# Antibody Fv replacements against a DUF2442 domain-containing protein

The target was a DUF2442 domain-containing protein from Bacillota.

Target sequence: MAKISYVATCADPEGGTLGTLLDIHFHNGQVLLLSLKSKQDDPDFLRLYRNGKLSFPETDGEGIYWRDGPRLSLSEVMEMARET

Starting Fv, with the heavy chain (HC) and light chain (LC) each numbered sequentially: VH: DVQLQESGPGLVKPSQSLSLTCSVTGYSIKDDGDLNWIRQFPGNKLEWMGYIDFDGDTEYNPSLKNRVSITRDTSKNQFFLKLNSVTAEDTARYYCTRLYLFGFYWGQGTLVTVSA VL: DIVMTQSQKFMSTSVGDRVSITCKASQNIGKRLAWYQQKPGQSPKLLIYSASYLFTGVPDRFTGSGSGTDFTLTINNMKSEDLADYFCQQMRNYLFTFGAGTKLELK

The predicted pose of the binder on its target:
């Protein structure tokens, strides 16, 4: 199982409430662009968006989190990727 | 279109406080993004001073935290910079900026000179 | 503090050239880097975000590359309106810091 090396953000060309893709880079060199569309009604993600904090994800290698905010486990990330 | 416009005194005496207003048009400041103050010194060096988010939470540059405060008035769609105990080294062009999505959007900037 | 270093303060170029401006971070910032253009008498304007993504309305002759500590802004087919100061800025943490800038000048 490859661990997450770092995460960045970019604009979602398809739009959506959060307007953001996670640009996820794994230690094995793989890259995943993850839509946050499934979180468009999640109040924790809407707060991050309104505060300008959505663009500051962190990783511990096994998930993606925001300071004082939500966490996405690696299994949740993969589930979100399959749902699109 | 979103516009950010700085205003305030262009000249401040040493040891006094610098007070600036940023007037925002084109969106409501309670809706999104961080509102920041960034200054540009003679010689072009840029320094982030701090922000206030739409919840009213602030963070400041540690080099300035004892001197700087940022507040807002959402009913006027304005936010404010106060910098205490100024010296000539605080002479700079002061920008209000919006951190929106992925980067800073800048106002026009206002020059503040600190001189006796 | 994350120190952002732009080693070239000035670069001489000609219309039509390919120009590369570099920026180095004192620690790993992933892709959390923005590039700004500032023309004389104007405020900075966002060109590139997250190291390599073009901001809306920016000509596609601008490209950004790099990750970790070493970043490059490239202007393909340099035009006279591209003569400006260019600043990098880290977005890794909330203590935002900027490079000192690189001024493009005509030869």
């Amino acid at each position: 199982m490859a661990k997450i090396s770092y995460v960045a953000t970019c604009a979602d060309p398809e739009g959506g409430t959060l307007g953001t893709l996670l640009d996820i880079h794994f230690h094995n060199g793989q890259v995943l662009l993850l839509s946050l569309k499934s979180k468009q009604d999640d109040p924790d993600f809407l707060r991050l968006y309104r505060n300008g904090k959505l663009s500051f994800p962190e990783t511990d290698g096994e998930g993606i989190y925001w300071r004082d905010g939500p966490r996405l486990s690696l299994s949740e990330v993969m589930e979100m990727a399959r749902e699109t | 279109d979103v516009q950010l416009q700085e205003s305030g005194p262009g000249l401040v005496k040493p040891s006094q406080s610098l007070s600036l207003t940023c007037s925002v048009t084109g969106y409501s400041i309670k809706d999104d993004g961080d509102l920041n103050w960034i200054r540009q010194f003679p010689g072009n060096k840029l320094e982030w001073m701090g922000y206030i988010d739409f919840d009213g939470d602030t963070e400041y540059n540690p080099s300035l935290k004892n001197r700087v405060s940022i507040t807002r008035d959402t009913s006027k769609n304005q936010f404010f910079l106060k910098l205490n105990s100024v010296t000539a080294e605080d002479t700079a062009r002061y920008y209000c900026t919006r951190l929106y999505l992925f980067g800073f959007y800048w106002g026009q900037g206002t020059l503040v000179t600190v001189s006796a | 503090d994350i120190v952002m270093t732009q080693s070239q303060k000035f670069m001489s170029t000609s219309v039509g050239d390919r120009v590369s401006i570099t920026c180095k971070a004192s620690q790993n910032i992933g892709k959390r880097l923005a590039w700004y253009q500032q023309k004389p008498g104007q405020s900075p304007k966002l060109l590139i975000y997250s190291a390599s993504y073009l901001f809306t309305g920016v000509p596609d002759r601008f490209t950004g590359s790099g990750s970790g500590t070493d970043f490059t802004l490239t202007i393909n087919n340099m035009k006279s309106e591209d003569l400006a100061d260019y600043f990098c800025q880290q977005m890794r943490n909330y203590l935002f810091t900027f490079g000192a800038g690189t001024k493009l000048e005509l030869k």

All structures were modeled, and every statement about binding is a prediction drawn from those models rather than a measurement.

## 1. LC Tyr94 to Arg, LC Leu95 to Ser

Replacing LC Tyr94 with Arg and LC Leu95 with Ser, both in CDR-L3, increased predicted affinity over the starting design. The tyrosine had packed against target Lys53, Phe56 and Arg67. The arginine kept the first two contacts but brought its positive charge close to that of target Lys53, which is normally unfavorable. Neither residue at LC 95 made steady contact with the target. The contacts did not explain the gain, and neither replacement could be credited alone. This mutant became the reference, the design against which further changes were compared.

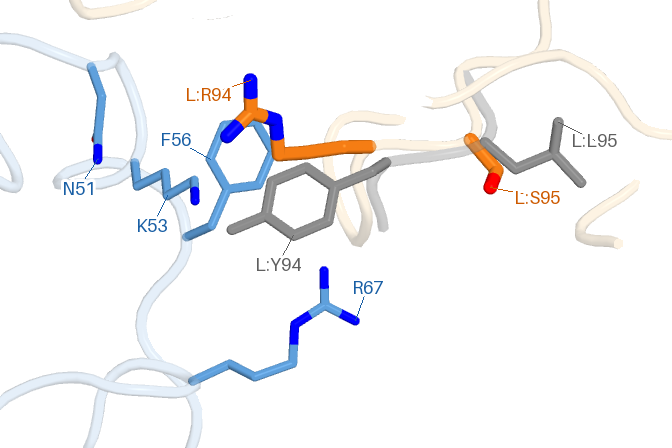
LC Tyr94 to Arg and LC Leu95 to Ser near target Lys53, Phe56 and Arg67, with old side chains gray, new ones orange and target residues blue. Here and below, any dashes link polar atoms that lie close in one sampled model; the text goes by what most predictions agree on, which may be fewer bonds.

## 2. HC Phe54 to Tyr, HC Tyr100 to Thr, LC Arg32 to Gln

With HC Phe54 changed to Tyr, HC Tyr100 to Thr and LC Arg32 to Gln, predicted affinity decreased sharply. In the reference, HC Phe54 lay against target Arg50 and Asn51, while HC Tyr100 packed against and hydrogen-bonded to target Tyr49. LC Arg32 bonded to the backbone of target Val7 and Pro57 and rested on Phe56 and Pro57. The mutant could not be placed reliably on the target, so its contacts were unknown and no single replacement could be blamed. It was discarded.

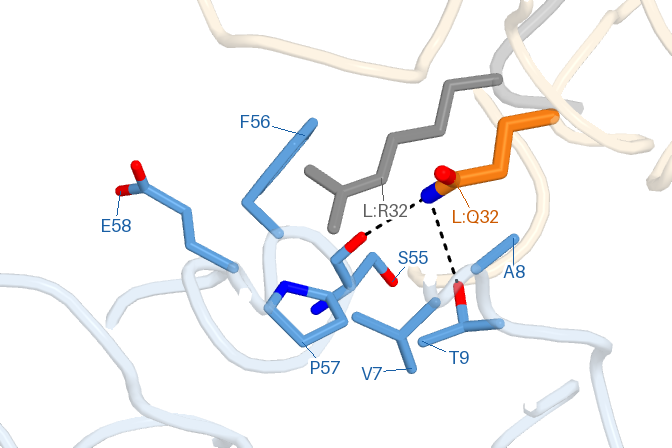
LC Arg32 to Gln, shown with target Val7, Phe56 and Pro57.

## 3. HC Phe102 to Lys, LC Asn93 to Thr

Combining HC Phe102 to Lys with LC Asn93 to Thr caused a large decrease in predicted affinity. The CDR-H3 phenylalanine had covered target strand residues Thr9, Cys10 and Ala11, along with Thr20, whereas LC Asn93 only grazed target Phe56. No dependable model of the complex emerged. A charged, flexible chain is plausibly a poor substitute for a ring on this uncharged patch, although the two replacements were not separated. The reference stood.

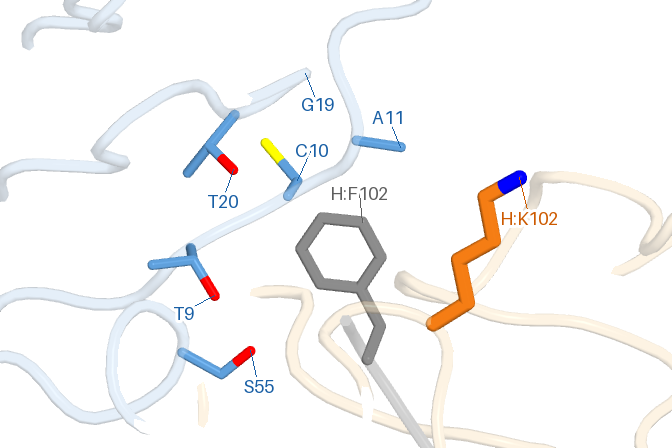
HC Phe102 to Lys, shown with target Thr9, Cys10, Ala11 and Thr20.

## 4. HC Tyr100 to Leu, HC Phe102 to Ile

Predicted affinity decreased steeply when HC Tyr100 became Leu and HC Phe102 became Ile. These replacements removed both the ring that met target Tyr49 and the ring that covered target residues 9 to 11. The binding orientation was again uncertain. Both new side chains were hydrophobic, suggesting that hydrophobicity was insufficient at one or both positions, where a flat ring or the tyrosine hydroxyl may have mattered. Neither replacement was kept.

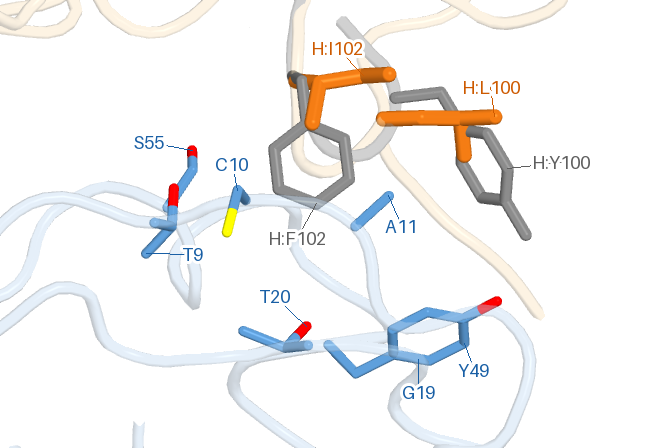
HC Tyr100 to Leu and HC Phe102 to Ile, shown with target Thr9, Cys10, Ala11 and Tyr49.

## 5. HC Leu101 to Lys

HC Leu101 to Lys, in CDR-H3, increased predicted affinity. The backbone hydrogen bond to target Ser55 survived, as such bonds often do when a side chain changes, but the leucine's packing against target Tyr49 was lost. Elsewhere, HC Asp32 gained contact with target Arg50 and HC Phe102 lost contact with target Thr20. The lysine formed no salt bridge, and these shifts offered no clear reason for the improvement. The mutant became the reference.

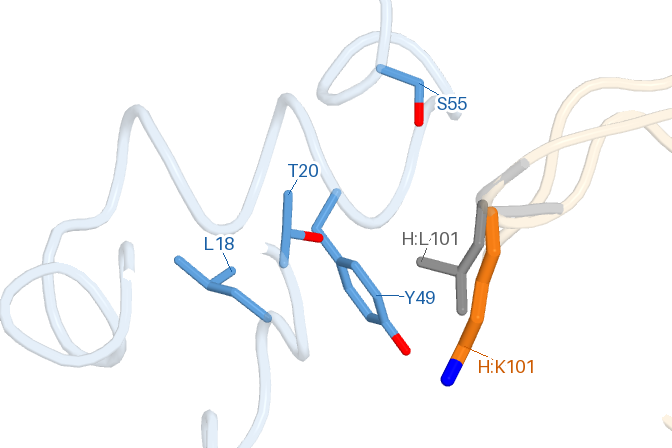
HC Leu101 to Lys, shown with target Tyr49 and Ser55.

## 6. LC Arg32 to Ala

Shortening LC Arg32 to Ala in CDR-L1 left predicted affinity essentially unchanged. The arginine's two backbone hydrogen bonds and its packing on target Phe56 and Pro57 disappeared, and the alanine only brushed target Thr9. LC Lys31 also lost its contacts with target Tyr6 and Asp23. However, LC Asn28 now packed against and hydrogen-bonded to target Tyr6, and HC Phe102 regained target Thr20. This rearrangement may have offset the losses, so a well-connected residue was not necessarily indispensable. The reference retained its arginine.

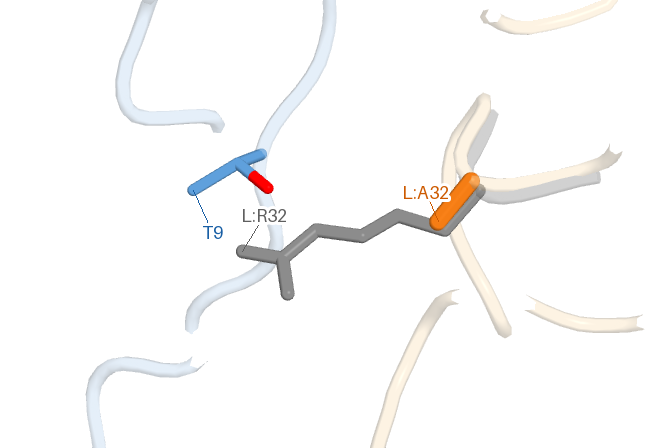
LC Arg32 to Ala near target Thr9, with the old binder laid onto the new pose.

## 7. HC Leu99 to Phe

An increase in predicted affinity followed the replacement of HC Leu99 with Phe. The leucine had packed only against target Phe56, while the phenylalanine reached Gly52 as well. Because glycine has no side chain, it leaves backbone exposed for a flat ring to lie against. That broader coverage probably outweighed the accompanying loss of packing between HC Asp32 and target Arg50. This mutant was carried forward as the reference.

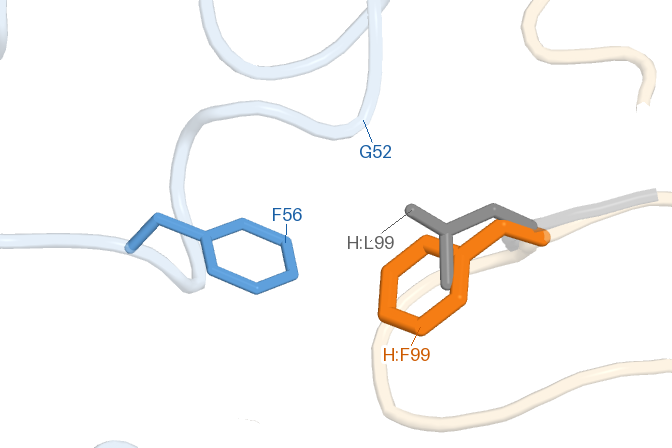
HC Leu99 to Phe, shown with target Gly52 and Phe56.

## 8. HC Asp32 to Tyr, HC Phe54 to Tyr, LC Arg92 to Ala

The mutant carrying HC Asp32 to Tyr, HC Phe54 to Tyr and LC Arg92 to Ala showed decreased predicted affinity. HC Tyr32 packed against target Tyr49 and Arg50, where the aspartate had made only slight contact. HC Tyr54 still lay against target Arg47, Arg50 and Asn51, but without the backbone hydrogen bond to Asn51 seen in the reference. LC Ala92 gave up the salt bridge to target Glu58. Losing that charge pair was a plausible cause, though it was not isolated. All three replacements were dropped.

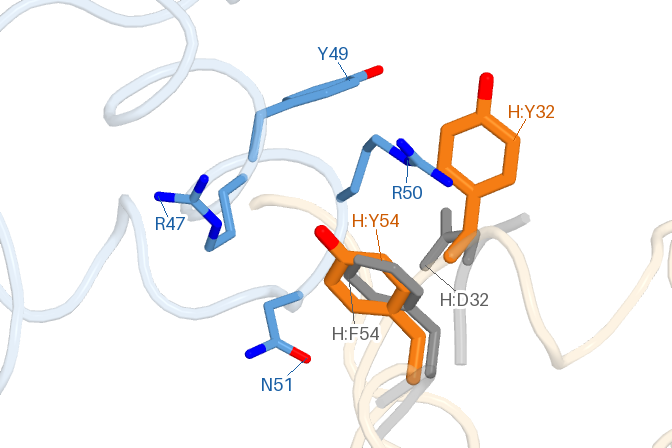
HC Asp32 to Tyr and HC Phe54 to Tyr, shown with target Arg47, Tyr49, Arg50 and Asn51.

## 9. LC Arg32 to Gln

On its own, LC Arg32 to Gln greatly decreased predicted affinity. In place of the arginine's contacts with target Val7, Phe56 and Pro57, the glutamine packed against Ala8 and Thr9 and hydrogen-bonded to Thr9. Across the interface, HC Asp53 and HC Phe54 each lost an interaction with target Asn51. Since alanine had been tolerated in an earlier reference, removal of the arginine was an incomplete explanation. The glutamine may instead have favored a less suitable seating of the Fv. The reference was unchanged.

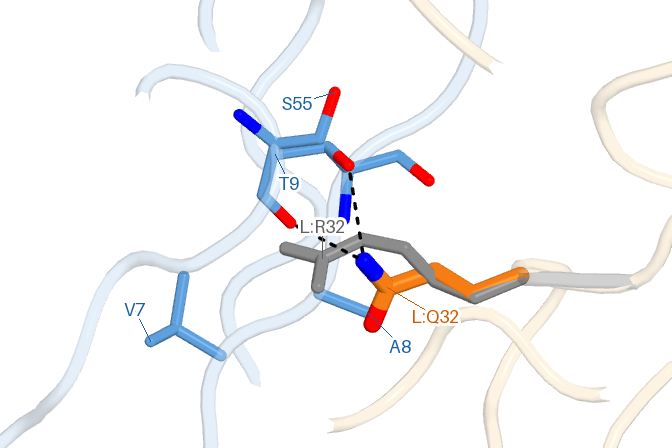
LC Arg32 to Gln near target Val7, Ala8 and Thr9, with the old binder laid onto the new pose.

## 10. HC Phe102 to Val

Predicted affinity decreased with HC Phe102 to Val. The ring had spanned target Thr9, Cys10 and Ala11, but the valine made only glancing contact with Ala11 and Ser55. The salt bridge from LC Arg92 to target Glu58 also disappeared, although HC Asp32 and HC Phe99 gained some packing. Valine was apparently too small to cover the strand, and the phenylalanine was retained.

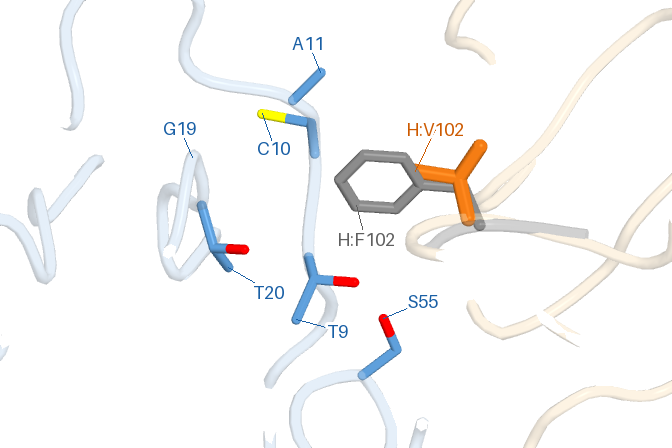
HC Phe102 to Val, shown with target Thr9, Cys10, Ala11 and Ser55.

## 11. LC Lys31 to Leu

LC Lys31 to Leu, in CDR-L1, produced a large decrease in predicted affinity. Lysine had served two purposes, packing against target Tyr6 and forming a salt bridge with target Asp23. Leucine made only marginal contact with target Tyr6, Ala8, Asp23 and His25. A branched nonpolar group probably fitted poorly beside the carboxylate. The lysine's contacts had also been lost in mutant 6 without net cost, but there LC Asn28 had taken over at target Tyr6, and no such compensation appeared here. The reference was kept.

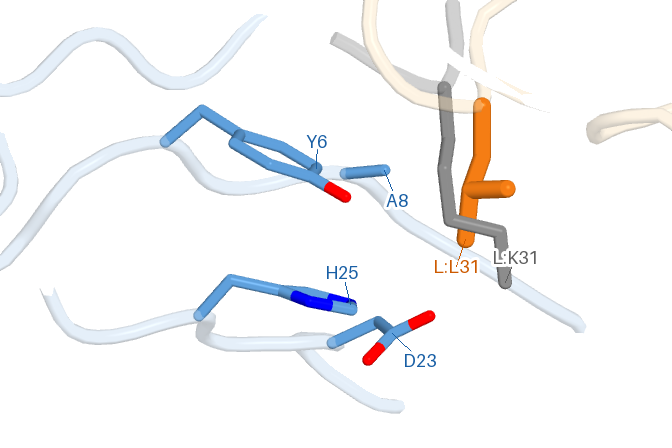
LC Lys31 to Leu, shown with target Tyr6, Ala8, Asp23 and His25.

## 12. HC Asp31 to Thr, HC Asp34 to Asn

Two CDR-H1 replacements, HC Asp31 to Thr and HC Asp34 to Asn, made no appreciable difference to predicted affinity. Position 31 lost its backbone hydrogen bond to target Arg50. HC Asn34, whose amide can donate a hydrogen bond as a carboxylate cannot, gained one to the backbone of target Asn51. HC Tyr51, HC Phe99 and LC Met91 added packing, while HC Phe54 lost its backbone bond to target Asn51. Gains and losses seemed to cancel, and the reference stayed in place.

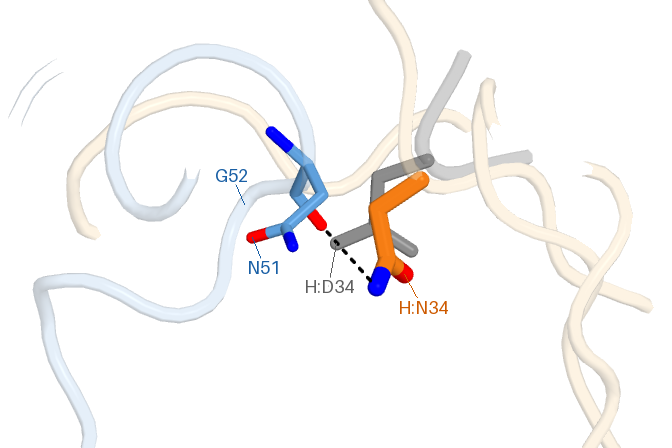
HC Asp34 to Asn, shown with target Asn51 and Gly52.

## 13. HC Phe102 to Pro

When HC Phe102 was replaced with Pro, predicted affinity decreased drastically. No trustworthy bound structure was obtained. Proline removed the aromatic ring that covered target Thr9, Cys10 and Ala11, and its constrained backbone may also have distorted CDR-H3. Like the valine result, this pointed to a need for a broad side chain here. The mutant was set aside.

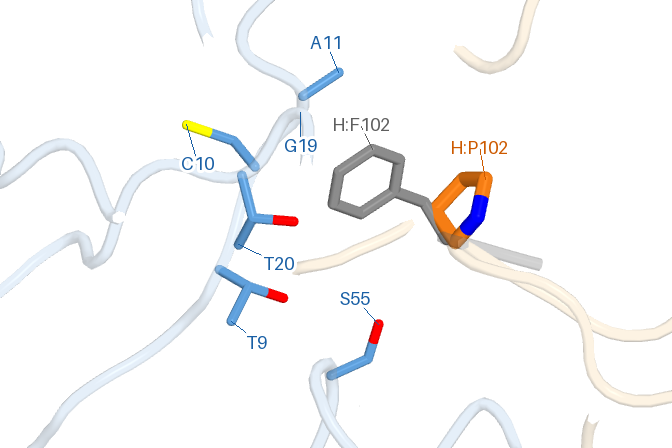
HC Phe102 to Pro, shown with target Thr9, Cys10 and Ala11.

## 14. HC Asp31 to Thr, HC Asp32 to Glu, HC Asp34 to Asn

Together, HC Asp31 to Thr, HC Asp32 to Glu and HC Asp34 to Asn increased predicted affinity. Positions 31 and 34 behaved as in mutant 12. HC Glu32 packed against target Arg50, which the aspartate had only grazed, and HC Tyr51 gained both packing and a hydrogen bond with target Lys53. The glutamate was the only difference from mutant 12, so it accounted for the gain in this background. Its extra methylene probably improved reach, although no salt bridge formed. All three replacements entered the reference.

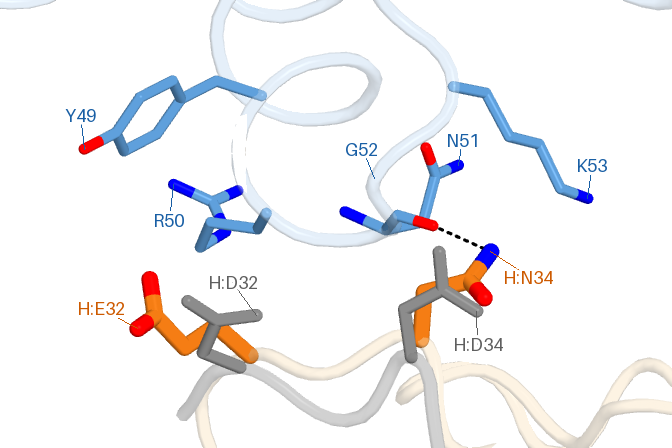
HC Asp32 to Glu and HC Asp34 to Asn, shown with target Arg50, Asn51 and Lys53.

## 15. HC Glu59 to Asp, LC Arg32 to Gln

Pairing HC Glu59 to Asp with LC Arg32 to Gln decreased predicted affinity by a wide margin. The shorter acid in CDR-H2 scarcely reached target Arg67, and their salt bridge was lost. LC Gln32 again moved to target Ala8 and Thr9, this time also bonding to the backbone of Thr9 and Ser55. HC Tyr51 lost its hydrogen bond to target Lys53, and LC Lys31 its packing on target Tyr6. Because the glutamine alone had been very damaging, the cost of the aspartate remained uncertain. Neither replacement was adopted.

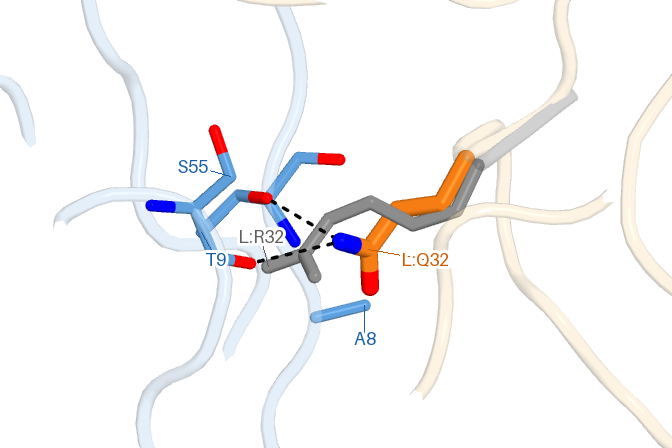
LC Arg32 to Gln near target Ala8, Thr9 and Ser55, with the old binder laid onto the new pose.

## What the predictions favored

Mutant 14 was the best design, with a confidently modeled interface and much higher predicted affinity than the start. Its replacements were HC Thr31, Glu32, Asn34, Phe99 and Lys101, and LC Arg94 and Ser95.

Final sequence: VH: DVQLQESGPGLVKPSQSLSLTCSVTGYSIKTEGNLNWIRQFPGNKLEWMGYIDFDGDTEYNPSLKNRVSITRDTSKNQFFLKLNSVTAEDTARYYCTRFYKFGFYWGQGTLVTVSA VL: DIVMTQSQKFMSTSVGDRVSITCKASQNIGKRLAWYQQKPGQSPKLLIYSASYLFTGVPDRFTGSGSGTDFTLTINNMKSEDLADYFCQQMRNRSFTFGAGTKLELK

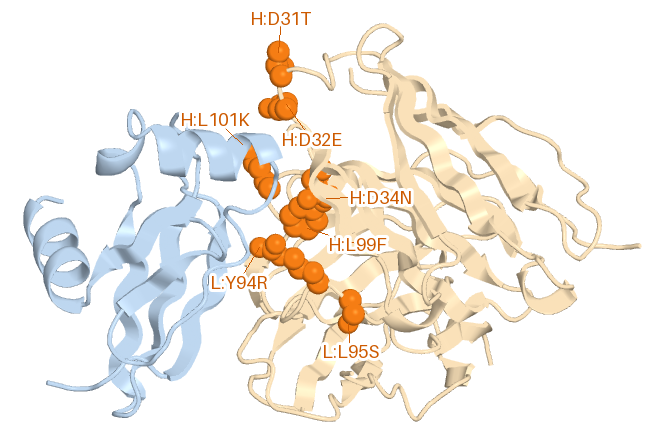
The final complex, with the target pale blue, the binder pale orange and side chains that differ from the start as orange spheres.

The predictions favored aromatic rings on two target surfaces: HC Phe102 over Thr9, Cys10 and Ala11, and HC Phe99 against Gly52 and Phe56. LC Tyr49 and Tyr53 added packing on target Cys10, and LC Met91 and Phe96 on target Phe56. HC Tyr100 hydrogen-bonded to target Tyr49 and was replaced only in combinations, both of which fared badly.

Around these rings, the models favored complementary charges with sufficient reach. HC Glu32 packed against target Arg50, and HC Asp53, Asp55 and Glu59 paired with target Lys53, Arg47 and Arg67, respectively. LC Lys31 and Arg92 paired with target Asp23 and Glu58. Of these salt-bridging residues, only LC Lys31 was tested alone. HC Lys101 and the LC Arg94–Ser95 pair were also favored, for reasons the contacts left unclear.

The predictions argued against small or nonaromatic residues at HC 102, leucine at LC 31, and glutamine at LC 32, where arginine served and alanine was tolerated. New hydrogen bonds or extra packing did not ensure higher predicted affinity when established contacts were lost elsewhere.